User: The target is endoribonuclease YbeY from Pseudomonadota: MPAQALEKQKPHNRKNSVFEVTLRIVDKEEMSILNARFRYKQGPTNVLSFPCELPTGIKLKTLPLGDIVICADIVNQEAQVQQKSTDAHWVHMLVHGILHLLGFDHATTHDAEIMESEEIRILTLMGFPNPYH

The starting antibody Fv is: VH: QVQLQQSGAELVKPGASVKISCKASGYTYKADYINWVKQRPGKGLEWIGQIFLVNGDTNYNGKFKGKATLTADKSSSTAYMQFSSLTSEDSAVYFCARSFGLYPGPFHYWGQGTTLTVSS VL: DIQMTQTTSSLSASLGDRVSISCRASQDISNELNWYQQKPDGTVKLLIHYASLLHSGVPSRFSGSGFGTDYSLTITNLEQEDIATYFCQQTYGDSYTFGAGTKLEIK

Here is the predicted structure of the unmutated complex.
Amino acid sequence: MPAQALEKQKPHNRKNSVFEVTLRIVDKEEMSILNARFRYKQGPTNVLSFPCELPTGIKLKTLPLGDIVICADIVNQEAQVQQKSTDAHWVHMLVHGILHLLGFDHATTHDAEIMESEEIRILTLMGFPNPYH
Amino acid sequence: QVQLQQSGAELVKPGASVKISCKASGYTYKADYINWVKQRPGKGLEWIGQIFLVNGDTNYNGKFKGKATLTADKSSSTAYMQFSSLTSEDSAVYFCARSFGLYPGPFHYWGQGTTLTVSS
Amino acid sequence: DIQMTQTTSSLSASLGDRVSISCRASQDISNELNWYQQKPDGTVKLLIHYASLLHSGVPSRFSGSGFGTDYSLTITNLEQEDIATYFCQQTYGDSYTFGAGTKLEIK
Repeated sequence: MPAQALEKQKPHNRKNSVFEVTLRIVDKEEMSILNARFRYKQGPTNVLSFPCELPTGIKLKTLPLGDIVICADIVNQEAQVQQKSTDAHWVHMLVHGILHLLGFDHATTHDAEIMESEEIRILTLMGFPNPYH
Repeated sequence: QVQLQQSGAELVKPGASVKISCKASGYTYKADYINWVKQRPGKGLEWIGQIFLVNGDTNYNGKFKGKATLTADKSSSTAYMQFSSLTSEDSAVYFCARSFGLYPGPFHYWGQGTTLTVSS
Repeated sequence: DIQMTQTTSSLSASLGDRVSISCRASQDISNELNWYQQKPDGTVKLLIHYASLLHSGVPSRFSGSGFGTDYSLTITNLEQEDIATYFCQQTYGDSYTFGAGTKLEIK
């Protein structure tokens, strides 16, 4: 999903710079390998984010944020279990992954509240319901 | 904790220039903007502009274009606002405010303010 | 520029009261409206963003509502620490503009 899907709200104030994200869709087996290797956790998960370090002191027109890896089977299953539209849940997972690439996390209650508020705002701007209802 | 520390009060003469600093500390985001706001008694709050700390890109309120210059030092997480050709109309409290996210949104954290007095 | 109007410049209320502060935009701003509190010492803090989202650490007695051009901030169970000036702000347009502020006093 390109950043232009967010253009409906005109992300003003980002003149001459564009964020670049690489999206990879994997099955449960590959996700399990990645999750074990890079998170030291057993089994697959819905989304993993791999940030790219931005160069200091260099002006780039395109700012590479990193990679988002999504397990389609898990995201589709979660949408069914949670009784959410497939599109809404996929967009939520993508927004969640992008915010992680930007440096948001949920290690503390405060950090989680800030990240969730930004997710709600972006999804609502895109016409999707609050994913935490 | 996210904090913004601004440089101290300034007393300057008309026609001079001044540079006010704003140092950001605490958690770091890649989509990290420093906004500048002017407050005069009875005039409310005026947005001056913002600077993207990652690459130094700026966006100005047209009213302040040519008057204010925003710069940043990413290595020290410090933003600067420079005024030129100061007049008494520039006497105000100036705030920096930090905003995060993909879209324009709230100013999440504010500095303590810097009082600028332009006196002949 | 999008004009933000807070018609009430000051408001007096008692401890424990419920008050509402109105803010009107000169055009539809699609809920891109924020509320800030400025204490008498000059300190500014975010309260509400995107019309109704409570900022982390802000007491739940603060709430925001509205859509389109008409927005409000509601404070219930007023406390002494709520003595402040309250500003609305839009971030929809090319320049971010603030309301003139509403000063809240406790009588």

What does the site look like?

Model: The structures and outcomes here are predictions from a structural model, plausible but never checked by measurement. Numbering runs sequentially along each chain.

Heavy CDR-H3 lies against hydrophobic target residues F19, I98, L102, I122 and L125, and reaches the target loop from P11 to R14. Heavy CDR-H1 meets target L102 through D105, while CDR-H2 touches target S17, L54 and L63. Light CDR-L2 follows the target helix from H110 to L125. Each round is compared with the reference, the best design so far.

User: What happens with light H to F at position 49 and light Y to F at position 50?

Model: The ranking barely moves, so the reference stays. Light F49, in the framework, rests on target S117 as histidine does. Light F50 keeps tyrosine's packing against target R121, T124 and L125, suggesting that the ring matters more than the hydroxyl.

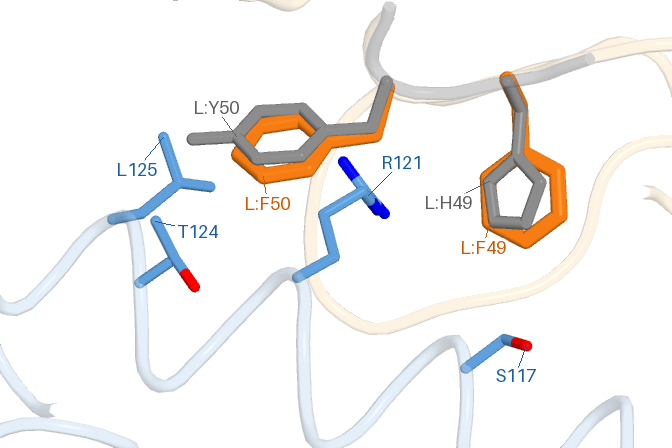
Light H49F and Y50F beside target S117, R121, T124 and L125, with old side chains gray, new ones orange and target residues blue. In every panel, a dashed line is a polar contact in that particular model; only those that persist from model to model count as bonds in the text.

User: And heavy Y to H at position 33, with light Y to F at position 50?

Model: Predicted affinity is essentially unchanged, and neither mutation is kept. Heavy Y33 hydrogen-bonds to and packs against target R14, whereas histidine does both with target H12, perhaps an even trade. Light F50 again preserves the helix contacts.

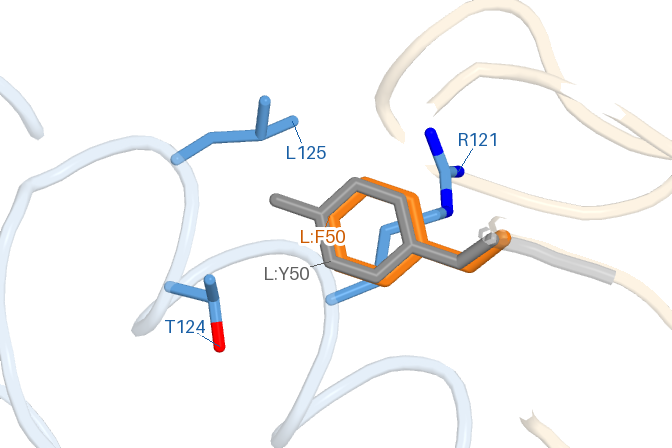
Light Y50F beside target R121, T124 and L125.

User: What about heavy G to K at position 105 and light L to W at position 53?

Model: This pair ranks far lower and is dropped. Heavy G105 only grazes target R121, and light L53 rests on target I120. The variant has no reliable pose. Lysine might repel the arginine, or tryptophan might crowd the helix, but the two effects cannot be separated.

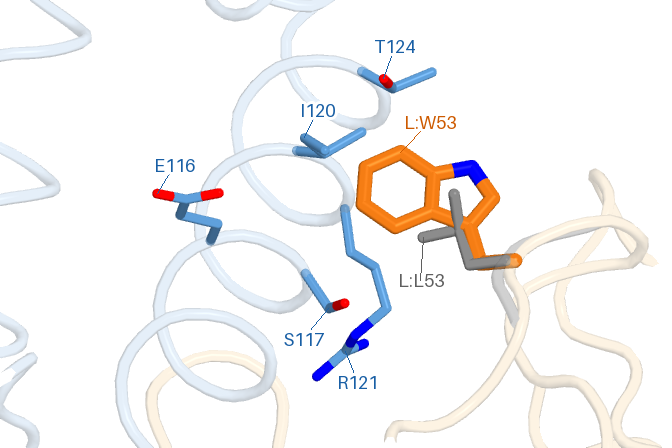
Light L53W laid onto the earlier design's pose, near target S117, I120 and R121.

User: How does heavy L to Y at position 102 fare?

Model: It is predicted to destabilize the complex severely, so leucine stays. Heavy L102 nestles among target F19, I98, L102 and I122, with backbone hydrogen bonds to target R14 and E118. Tyrosine yields no dependable pose, probably because this hydrophobic pocket cannot take a longer ring with a polar tip.

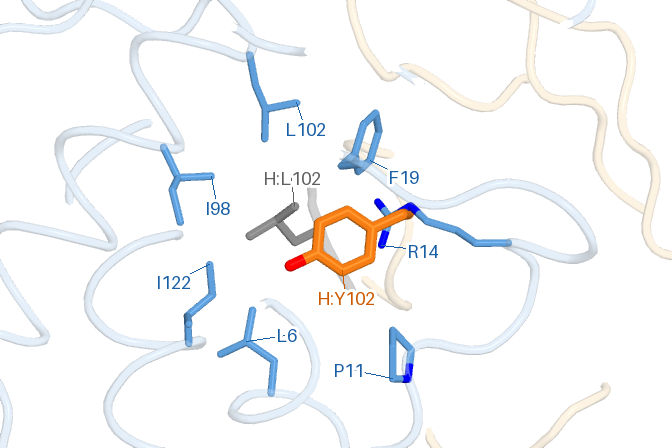
Heavy L102Y laid onto the earlier design's pose, among target F19, I98, L102 and I122.

User: Take heavy F to Q at position 100 with light Y to R at position 96.

Model: Predicted affinity falls sharply, and the reference holds. Heavy F100 packs against target F104, while light Y96 touches and hydrogen-bonds to target N13. With both rings replaced, the model cannot place the antibody confidently. Either loss could be responsible.

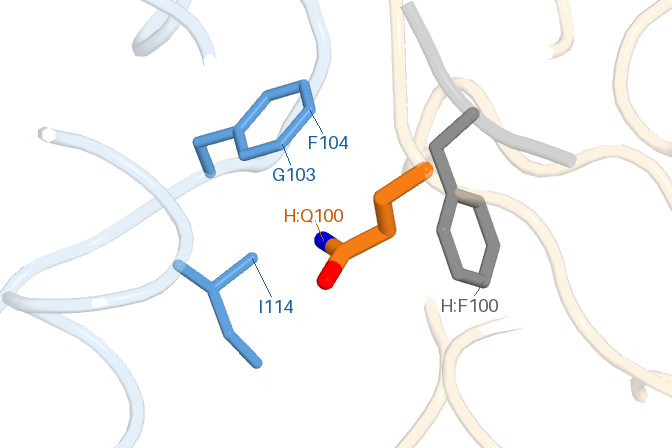
Heavy F100Q near target G103, F104 and I114.

User: What of heavy Y to E at position 103 and light L to F at position 53?

Model: The variant ranks far lower and is discarded. Heavy Y103 lies against target Q9, P11, I122 and L125 and hydrogen-bonds to the backbone of target L6. No trustworthy pose remains. Glutamate plausibly suits this largely nonpolar spot poorly, though the larger light F53 could also disrupt packing at target I120.

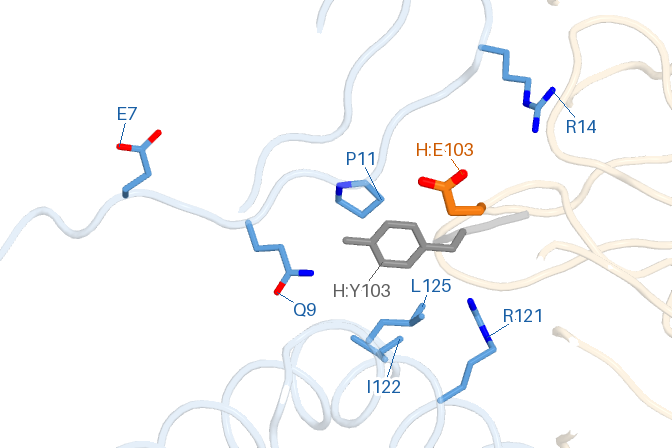
Heavy Y103E near target Q9, P11, I122 and L125.

User: And light S to H at position 56?

Model: It ranks lower, so serine remains. Both side chains hydrogen-bond to target H110 and E113, but histidine loses the packing on E113. Farther off, light Y96 loses its hydrogen bond to target N13. The bulkier ring may shift the fit, although the local contacts explain little.

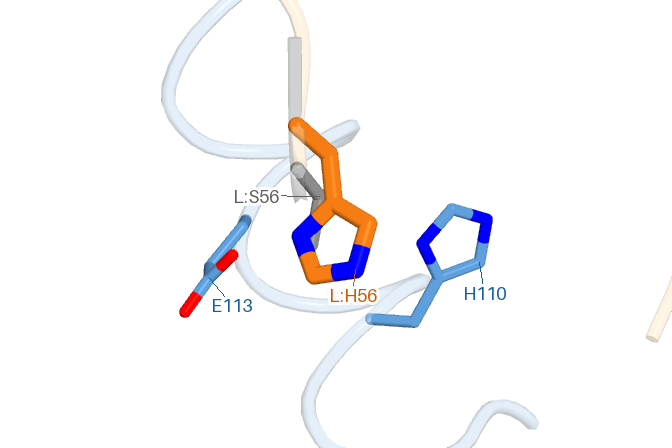
Light S56H beside target H110 and E113.

User: What does heavy Y to R at position 27 do?

Model: It is predicted to stabilize the complex and becomes the reference. Tyrosine hydrogen-bonds to target D105 and the backbone of target G103. Arginine keeps the G103 bond and forms salt bridges with target D105 and D111. A long, positive side chain appears to complement this acidic patch.

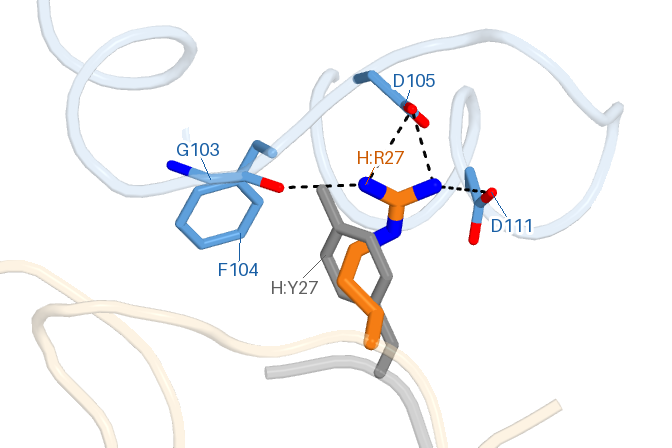
Heavy Y27R beside target G103, D105 and D111.

User: How about heavy G to D at position 105 with light E to F at position 32?

Model: Predicted affinity rises, and both mutations carry forward. Heavy D105 engages target R121 through a salt bridge and a backbone hydrogen bond, where glycine hardly makes contact. Light F32 trades glutamate's salt bridge with target K10 for hydrophobic packing on target L125. Either or both could account for the gain.

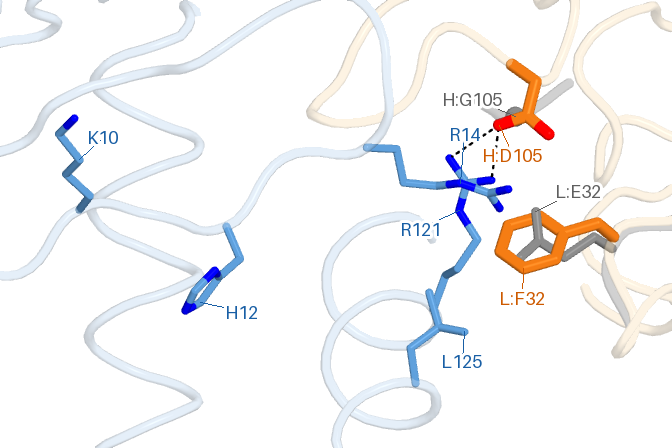
Light E32F and heavy G105D near target K10, R121 and L125.

User: Suppose heavy F to I at position 52 comes with light F to E at position 32.

Model: That is predicted to destabilize the complex greatly, and the reference stands. Heavy F52 packs against target F19 and L63, and light F32 against target L125. Neither replacement keeps steady contact, and the pose shifts. Earlier designs tolerate light E32, which casts suspicion on the shorter isoleucine without isolating it.

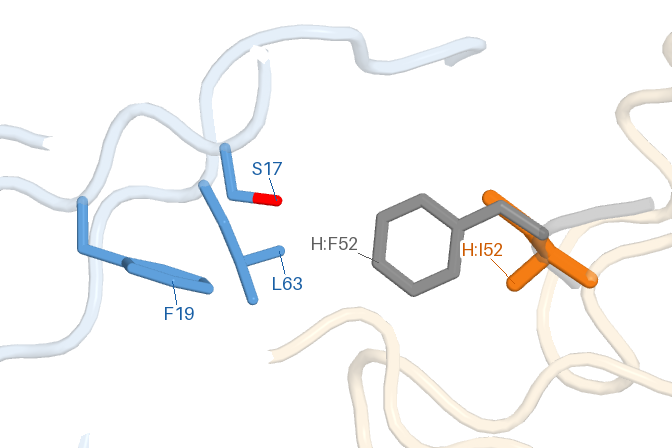
Heavy F52I near target S17, F19 and L63.

User: What about light S to N at position 56?

Model: Predicted affinity falls, so it is not kept. Asparagine still touches target E113 and hydrogen-bonds to its backbone, but loses serine's contacts with target H110. Heavy Y109 also loses its bond to that histidine. The amide seems to fit this spot less well than a small hydroxyl.

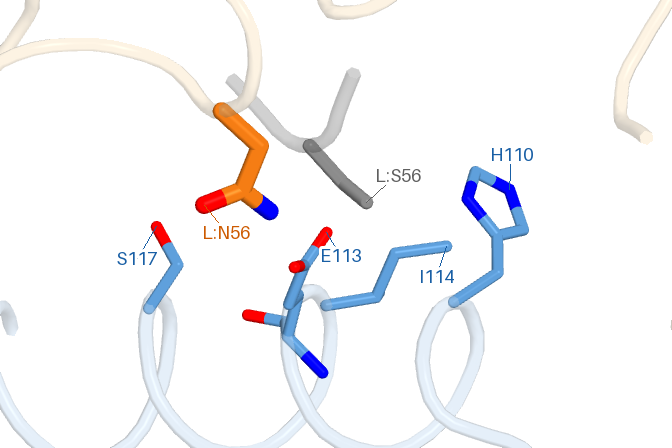
Light S56N near target H110, E113 and S117.

User: And heavy R to N at position 27 with heavy Y to F at position 103?

Model: The pair ranks level with the reference, which stays. Heavy N27 hydrogen-bonds to target D111 but gives up arginine's salt bridges. Heavy F103 keeps tyrosine's packing on target R121 and L125 and adds target K10. The effects may offset each other, or both may be small.

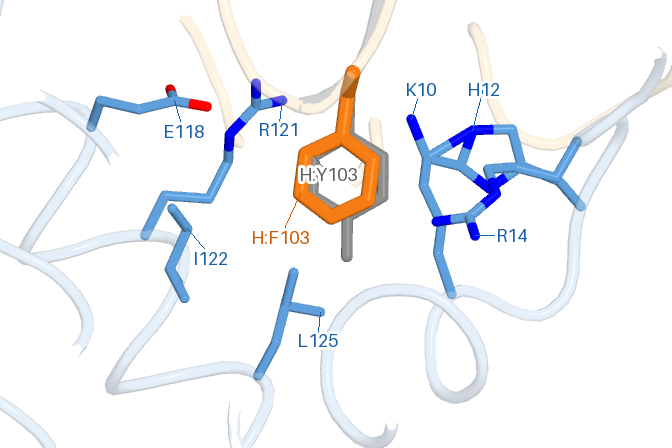
Heavy Y103F near target K10, R121, I122 and L125.

User: What follows from heavy S to E at position 99 and heavy D to G at position 105?

Model: This ranks higher and becomes the reference. Serine has no steady target contact, whereas heavy E99 forms a salt bridge with target R14. Heavy G105 loses the salt bridge to target R121 but keeps the backbone hydrogen bond. The new charge pair is a plausible cause, though glycine's flexibility could also help.

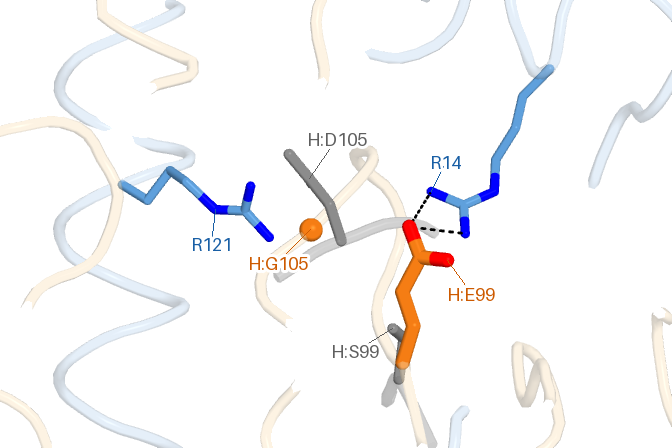
Heavy S99E and D105G near target R14 and R121.

User: Consider heavy P to W at position 104 with light Y to L at position 96.

Model: Together they are predicted to destabilize the complex, and both are dropped. Proline packs on target P11 and R14, with a backbone bond to target R121. Tryptophan instead lies along target P11, H12 and N13, bonding to the H12 backbone. Light L96 exchanges tyrosine's contacts with target N13 for packing on R14. Heavy E99 loses its salt bridge, so these new contacts may come at the expense of better ones.

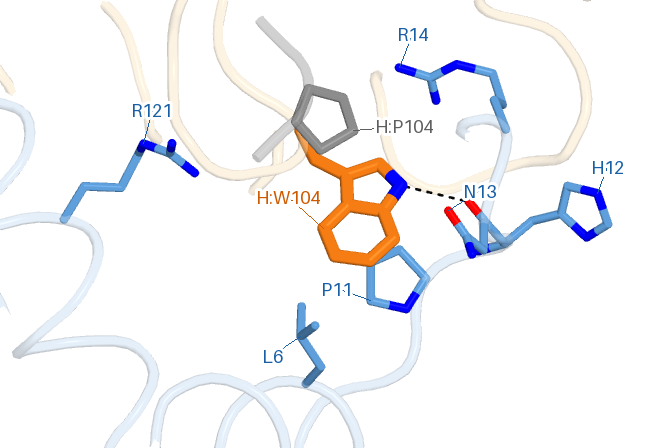
Heavy P104W near target P11, H12, N13, R14 and R121.

User: What about heavy N to E at position 55 and light S to T at position 56?

Model: Predicted affinity holds about steady, leaving the reference in place. Heavy N55 only brushes target K59, while glutamate packs on target K59 and L63, hydrogen-bonds to target S17 and pairs with target R14. However, heavy E99 loses R14, so that salt bridge merely changes hands. Light T56 keeps the hydrogen bond to target E113, loses the one to H110, and packs on H110 and I114.

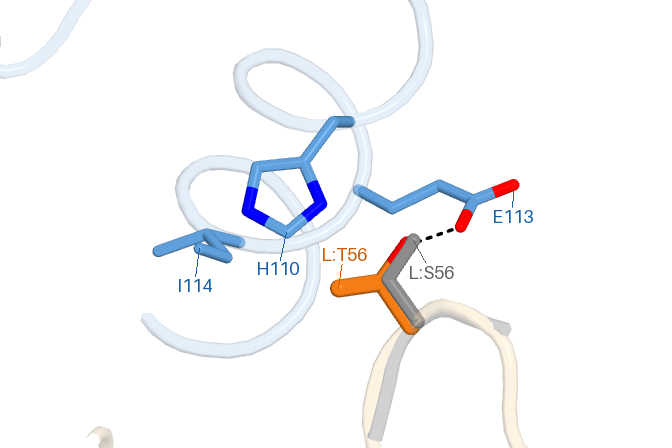
Light S56T beside target H110, E113 and I114.

User: Which design is best overall?

Model: The one with heavy R27, heavy E99 and light F32, with heavy position 105 back at glycine. It ranks far higher than the start and has a confidently predicted interface: VH: QVQLQQSGAELVKPGASVKISCKASGRTYKADYINWVKQRPGKGLEWIGQIFLVNGDTNYNGKFKGKATLTADKSSSTAYMQFSSLTSEDSAVYFCAREFGLYPGPFHYWGQGTTLTVSS VL: DIQMTQTTSSLSASLGDRVSISCRASQDISNFLNWYQQKPDGTVKLLIHYASLLHSGVPSRFSGSGFGTDYSLTITNLEQEDIATYFCQQTYGDSYTFGAGTKLEIK

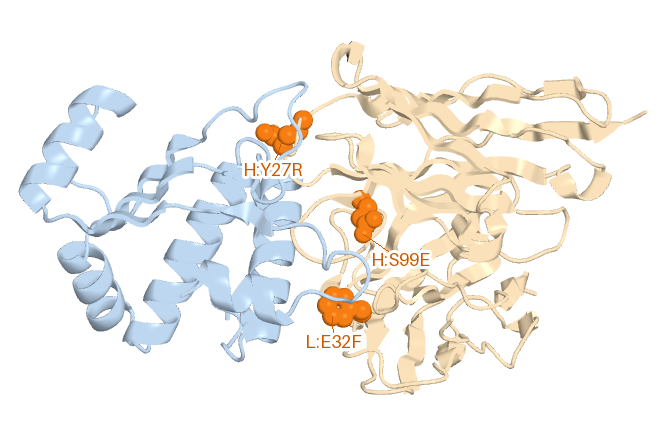
The final complex, with the target pale blue, the binder pale orange and side chains differing from the start as orange spheres.

User: So what does this target want from a binder?

Model: The predictions favor a hydrophobic core with matched charges around it. Heavy L102 suits the pocket at target F19 and L102, and heavy position 103 takes tyrosine or phenylalanine near target L125. Rings also appear useful at heavy 52 against target L63, heavy 100 against target F104, and light 32 and 50 against target L125, though the evidence comes from paired mutations.

Among the charges, heavy R27 facing target D105 and D111 is the only gain shown in isolation. An acid near target R14, as at heavy 99, also looks favorable. Light 56 seems best with a small hydroxyl beside target H110 and E113.

The predictions argue against tyrosine at heavy 102 and histidine or asparagine at light 56. Less certainly, they discourage charge at heavy 103, lysine at heavy 105, bulky rings at light 53, and replacing heavy P104 or light Y96.